The target is CGI-121, a kinase binding protein from Geoglobus; the sequence used here may cover just one domain of it. Its binding site is mostly helical, with nonpolar side chains set among lysines, arginines and glutamates. The binder is a 65-residue miniprotein that meets this surface with two helices.

Target sequence: MRVYQGRVKVENVREFLSKLPDGCVLVNADYVVDLDSVRFAAEKALKMWEAGKRVAKTLSMEILLHVAATRQINQALELGLREGENRVVVVDVSGCRASLEGLGFREEDVLELDEEKVRRVCEFYDIGDEELEIAGVEKLGLLVRERMALFAISK

Starting binder: MSEEEEEIDEEILEVLKEVFPLYEKLRRKRSRKKGKGGSPSTPRVITRFEEVEEIIEYLKAALDQ

Structure prediction before any mutation:
Amino acid sequence: MRVYQGRVKVENVREFLSKLPDGCVLVNADYVVDLDSVRFAAEKALKMWEAGKRVAKTLSMEILLHVAATRQINQALELGLREGENRVVVVDVSGCRASLEGLGFREEDVLELDEEKVRRVCEFYDIGDEELEIAGVEKLGLLVRERMALFAISK
Amino acid sequence: MSEEEEEIDEEILEVLKEVFPLYEKLRRKRSRKKGKGGSPSTPRVITRFEEVEEIIEYLKAALDQ
């Protein structure tokens, strides 16, 4: 499994996804603090998928639910692709990079952390102000991974 | 080992171990605030204490295996 980041322009989300294999997931980078958090969640999703302890019908949806740390598909889809220009983190379980590049994907750095993104991530993952104050922004990725860890064990 | 319990995920355990001191600080900060006679209504903090207890339960289970 590989995790990488970049940009892709998507004209039609359903058509775009139909050209990708299961286990090729593009996560909206506007909600991603670091690659390690996405890799952590995706590895838990893959472990549960292989053990038959599946929440979703497809591996791609299982990965997205774990990255979003939620059982609610509508909430997880907020991290999905949108029509237009997308900044993404890619979870690539079994090799989709060549397909993505053929669809216009370009690898580049898209994970810059600013105050607006910090607020967006905290709102999405329900990370409180007091919690962030104690941890510091440099440990925001740890707090996100804690939400993912609790999701993985709370079932 | 002949026990038929859930396997411990080492990466999950490491995350919970690393975050635990931060939640202990949060718990102590809430104790000092309550000692000042402030408002009794702080539901968001109560939720954070419950999450700390879930982390403790997971760590205890990991240590018993």

Nothing here rests on a binding measurement: every structure and outcome is computed. Each round edits the template, meaning the best design so far, and is compared with it.

## Round 1: Y23F

What happens when Y23F removes a hydroxyl from the binder's first helix?

Prediction: Affinity is expected to stay about the same, and the template stands. Y23 hydrogen-bonds to target E131, E146 and R147, whereas phenylalanine only rests against E146. Those bonds seem to add little net benefit, perhaps because water can satisfy the same groups.

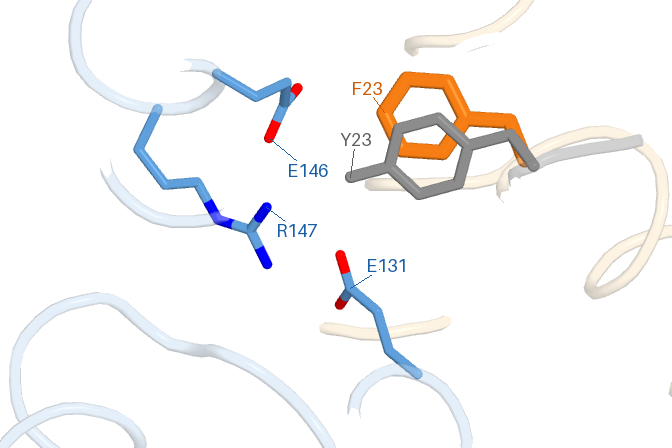
Y23F beside target E131, E146 and R147, with the old side chain gray, the new one orange and target residues blue. The close-ups each come from a single predicted structure, whose polar contacts are dashed; the text goes by what most predictions agree on, which may be fewer bonds.

## Round 2: Y23F, S31E, Y58K

How does Y23F fare alongside S31E and Y58K?

Prediction: The calculation has no clear preference, so none is kept. The tyrosine's hydrogen bonds vanish again, and binder position 31 makes no lasting contact with either side chain. In the second helix, K58 gives up Y58's contact with target I153, but binder I55 now touches that residue and may compensate.

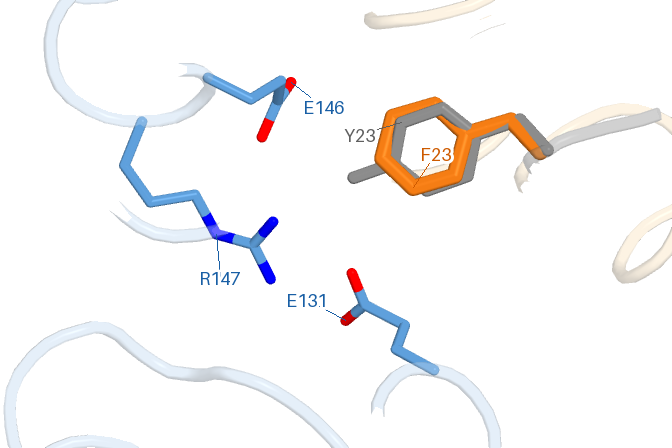
Y23F with target E131, E146 and R147.

## Round 3: D9T, E18D, V45I

What do D9T and E18D in the first helix do together with V45I in the second?

Prediction: This is an equally good predicted binder, and the template is unchanged. T9 loses D9's salt bridges to target K44 and K47, D18 still touches target L142, and I45 finds no steady partner.

The binder shifts, with its E5 and E11 pairing with target K53 and K47, while its E11 and I12 leave target F40. Gains and losses may roughly cancel.

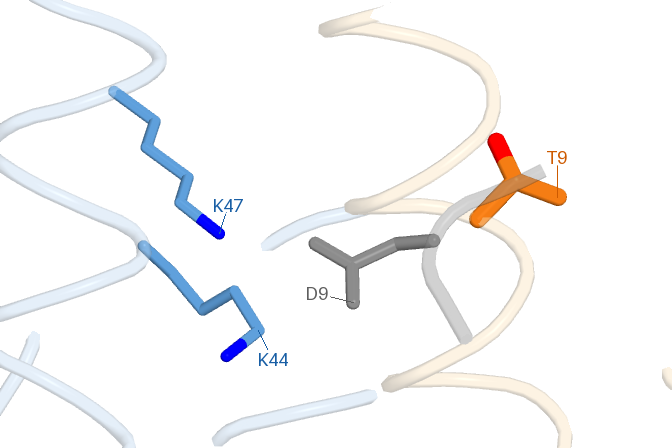
D9T with target K44 and K47.

## Round 4: E18W

What does E18W, a large aromatic in place of an acid, do in the first helix?

Prediction: The edit is expected to reduce affinity sharply and is dropped. Both side chains lie against target L142. Elsewhere, binder V15 and L16 gain contact with target A149, while binder E11 and I12 lose target F40. Tryptophan's bulk may unsettle the helix, but the contacts do not explain so large a loss.

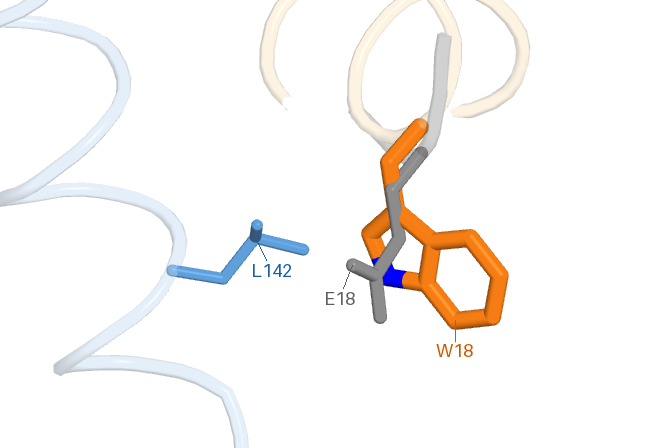
E18W with target L142.

## Round 5: E11N, I12Y, L16F

How does the first helix respond to E11N, I12Y and L16F?

Prediction: The variant is strongly disfavored by the calculation and is discarded. It cannot be placed reliably on the target, so its contacts are unknown.

In the template, E11 forms a salt bridge with target K44, I12 sits among target F40, K44, A149 and I153, and L16 grazes the helix carrying A149. The aromatic rings may crowd this space, though no single edit can be blamed.

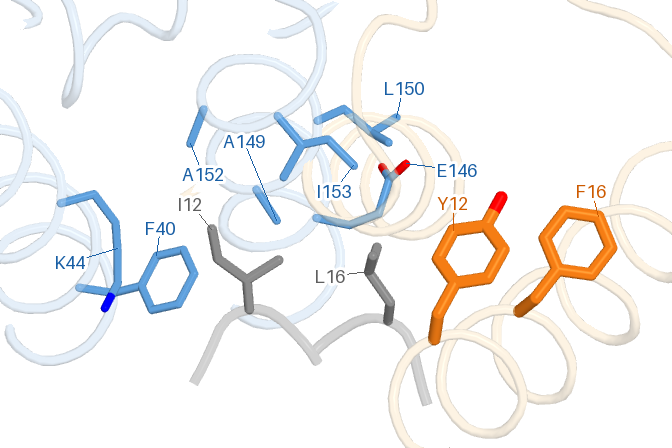
I12Y and L16F laid onto the template's pose, near target F40, K44, A149, L150 and I153.

## Round 6: D9Y

What follows when D9Y trades a charge for a ring early in the first helix?

Prediction: The modelled interface improves, and this design becomes the template. Y9 abandons the aspartate's salt bridges to target K44 and K47 and lies against target I153. Binder E5 pairs with target K53, binder I8 and E11 engage target K47, and binder E11 and I12 lose target F40.

Round 3 shows the same rearrangement without a gain. That suggests the benefit comes from the ring covering nonpolar I153, which threonine does not reach.

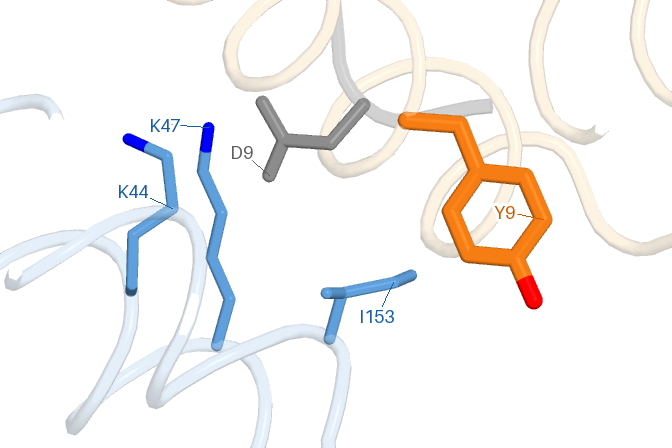
D9Y with target K44, K47 and I153.

## Round 7: E5L, I8A, R44K

What is the effect of E5L and I8A in the first helix, plus R44K in the second?

Prediction: The result is a better predicted binder, and all three edits join D9Y in the template. L5 replaces a salt bridge to target K53 with packing against both K53 and M48. The smaller A8 keeps target K47 but no longer touches target K44, and binder K44 preserves the arginine's salt bridge to target D126.

Binder E4 and E7 now reach target K47, while binder I12 regains target K44 and loses I153. The start of the helix may be settling closer, but the credit cannot be divided among the edits.

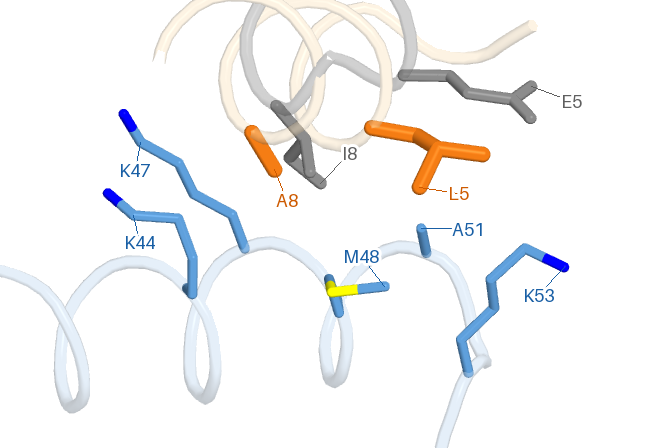
I8A and E5L with target K44, K47, M48, A51 and K53.

## Round 8: V15E, L16H, L22Q

How do V15E, L16H and L22Q, all polar replacements, affect the first helix?

Prediction: Together they are expected to reduce affinity greatly, and none is kept. The model finds no dependable pose. In the template, V15 touches target F40, R145 and E146, L16 covers target A149 and L150, and L22 meets target I134 and A135. Making this stripe polar probably costs much of its hydrophobic burial, and E15 could also repel target E146.

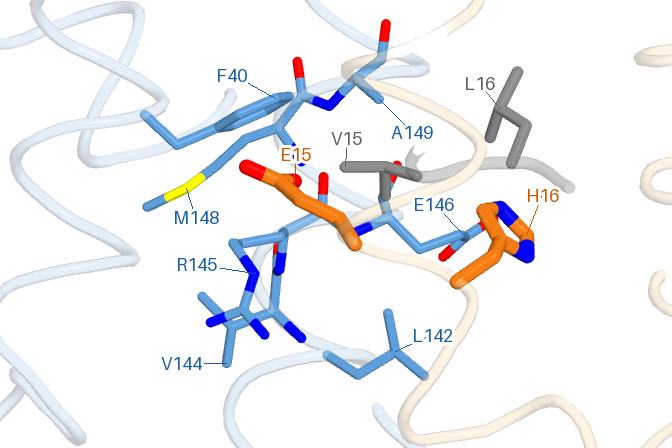
V15E and L16H laid onto the template's pose, near target F40, L142, R145, E146 and A149.

## Round 9: I12P

What does I12P do within the first helix?

Prediction: This is a far poorer predicted binder, so I12 stays. Proline keeps the isoleucine's contacts with target K44 and A149 and adds F40 and I153. However, binder E4 and E7 lose target K47, and binder L5 loses target M48. Proline cannot donate a backbone hydrogen bond, so it may distort the helix and displace its opening turns.

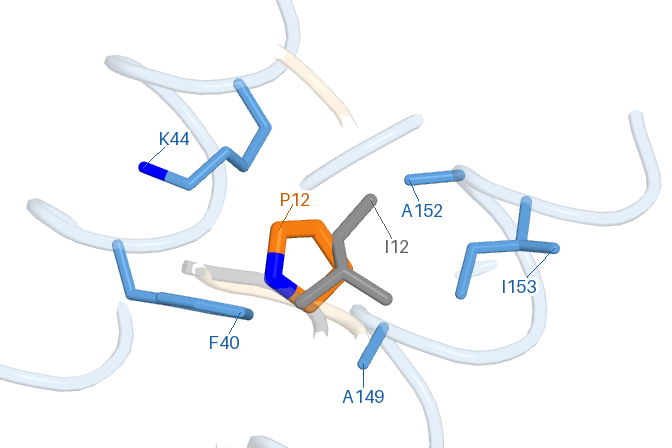
I12P with target F40, K44, A149, A152 and I153.

## Round 10: V45L

Does V45L, a longer side chain in the second helix, change anything?

Prediction: The modelled interface is about as good as before, and the template stands. V45 only brushes target E130, and leucine makes no consistent contact. The position seems too peripheral to matter much.

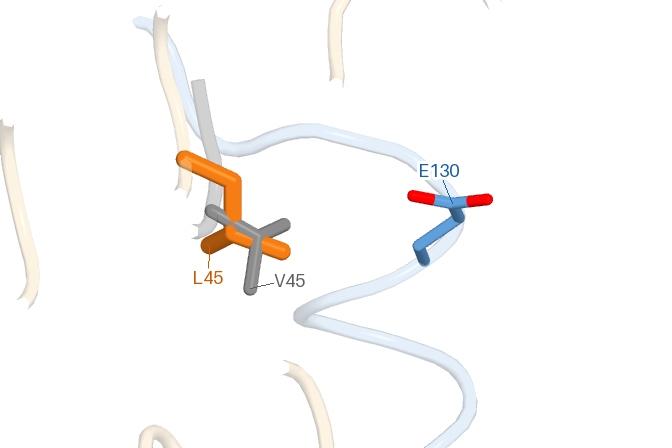
V45L with target E130.

## Round 11: I12E, L26F, L59A

What comes of combining I12E, L26F and L59A?

Prediction: The modelled interface deteriorates badly, and the edits are dropped. E12 forms a salt bridge with target K44 but also puts a charge among nonpolar F40, A149 and I153. F26 keeps target E130 and I134 while losing E131, and A59 loses L59's contact with target I153. Binder L5 also leaves target M48 and K53.

Burying the acid may cost more than its salt bridge repays, although the other edits could contribute.

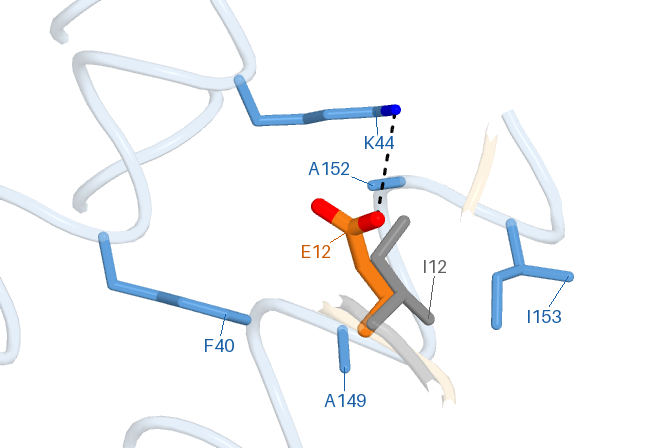
I12E with target F40, K44, A149, A152 and I153.

## Round 12: L22V

How does shortening a first-helix side chain with L22V play out?

Prediction: Affinity is expected to hold roughly level, and the template keeps L22. Leucine touches target I134 and A135, while valine touches only A135. Binder K25 and L26 also cover I134, which may make the loss tolerable.

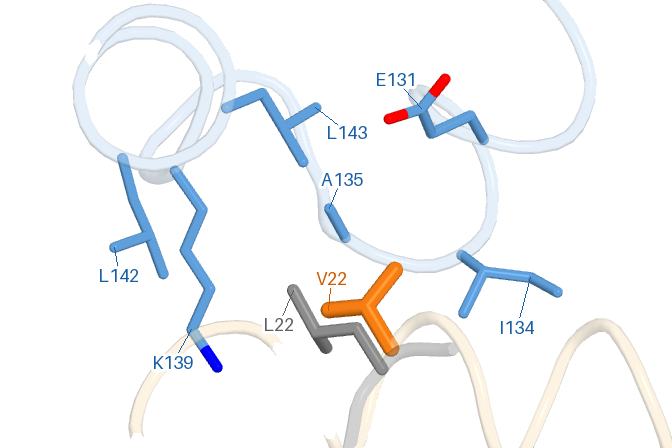
L22V with target residues including I134, A135, L142 and L143.

## Round 13: E4S

What does E4S do near the binder's N-terminus?

Prediction: The calculation neither favors nor disfavors it, so E4 remains. Serine keeps the contact with target K47 and adds a hydrogen bond to target E50. At the rim of the interface, that bond probably gains little over one made with water.

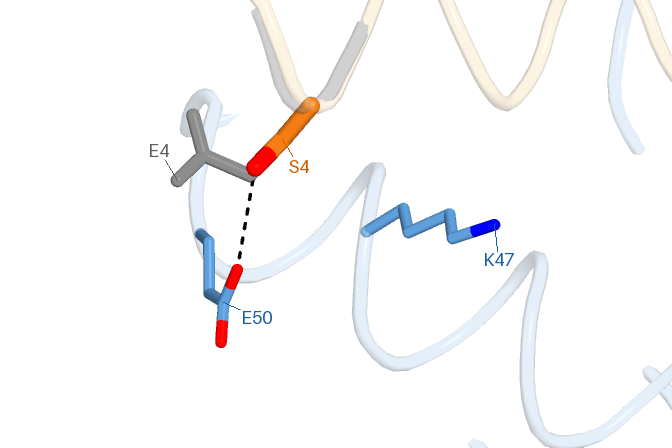
E4S with target K47 and E50.

## Round 14: K29M, V45L, E51R

How do K29M in the first helix and V45L and E51R in the second fare together?

Prediction: The variant is a comparable predicted binder and is not adopted. M29 exchanges a salt bridge with target E133 for packing on target I134. L45 now touches target E131, and R51 hydrogen-bonds to target S154, where E51 has no stable partner. The new contacts may simply offset the lost charge pair.

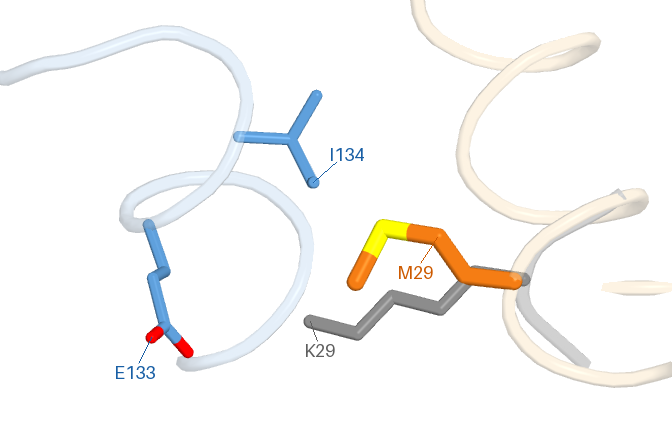
K29M with target E133 and I134.

## Round 15: S31E

What does S31E, late in the first helix, do on its own?

Prediction: No real change in affinity is expected, and the template stands. Neither side chain makes steady contact with the target, which fits the neutral result in round 2.

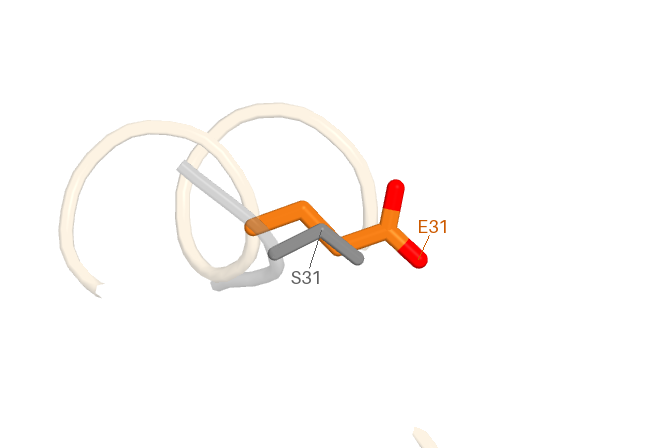
S31E, with no target residue close enough to draw.

## Round 16: E7K, S41P, T47V

What happens with the charge reversal E7K, the loop edit S41P and the second-helix edit T47V?

Prediction: The calculation rates the variant about level with the template, which is retained. K7 still lies against target K47 but loses the salt bridge. Binder positions 41 and 47 have no persistent target contact before or after. Binder A8 and Y9 gain target M48, perhaps balancing losses that include binder Y23's hydrogen bond to target E146.

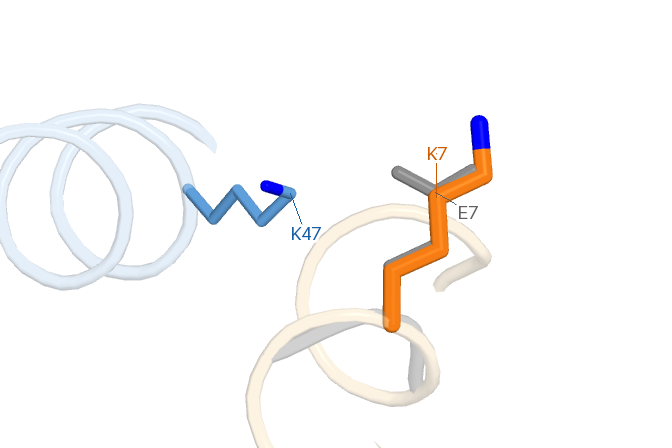
E7K with target K47.

## What the target wants

The best design comes from round 7 and carries E5L, I8A, D9Y and R44K. It is a far better predicted binder than the start, and its interface is modelled with confidence.

Final binder: MSEELEEAYEEILEVLKEVFPLYEKLRRKRSRKKGKGGSPSTPKVITRFEEVEEIIEYLKAALDQ

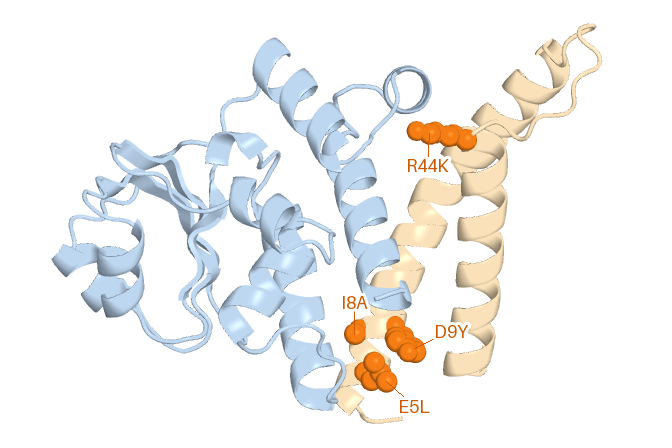
The final complex, with the target pale blue, the binder pale orange and side chains that differ from the start as orange spheres.

The predictions favor a first helix with a nonpolar stripe: binder I12, V15, L16, V19, L22 and L26 run across target A149, F40, L150, L142 and I134. An aromatic at binder position 9, covering target I153 alongside the second helix, is the one gain traced to a single edit. Leucine at 5, against target M48, and alanine at 8 are favored as a set with lysine at 44.

Binder E11 pairs with target K44 and K47, but several other polar contacts appear negotiable, including those of binder E7, Y23 and K29. Binder positions 4, 31 and 45 accept the changes tried, and 22 accepts valine.

The calculations argue against proline at binder position 12 and tryptophan at 18. On the evidence of combined edits, they also discourage aromatics at 12 and 16 and charged or polar side chains in the stripe, which appears best served by medium-sized aliphatic residues.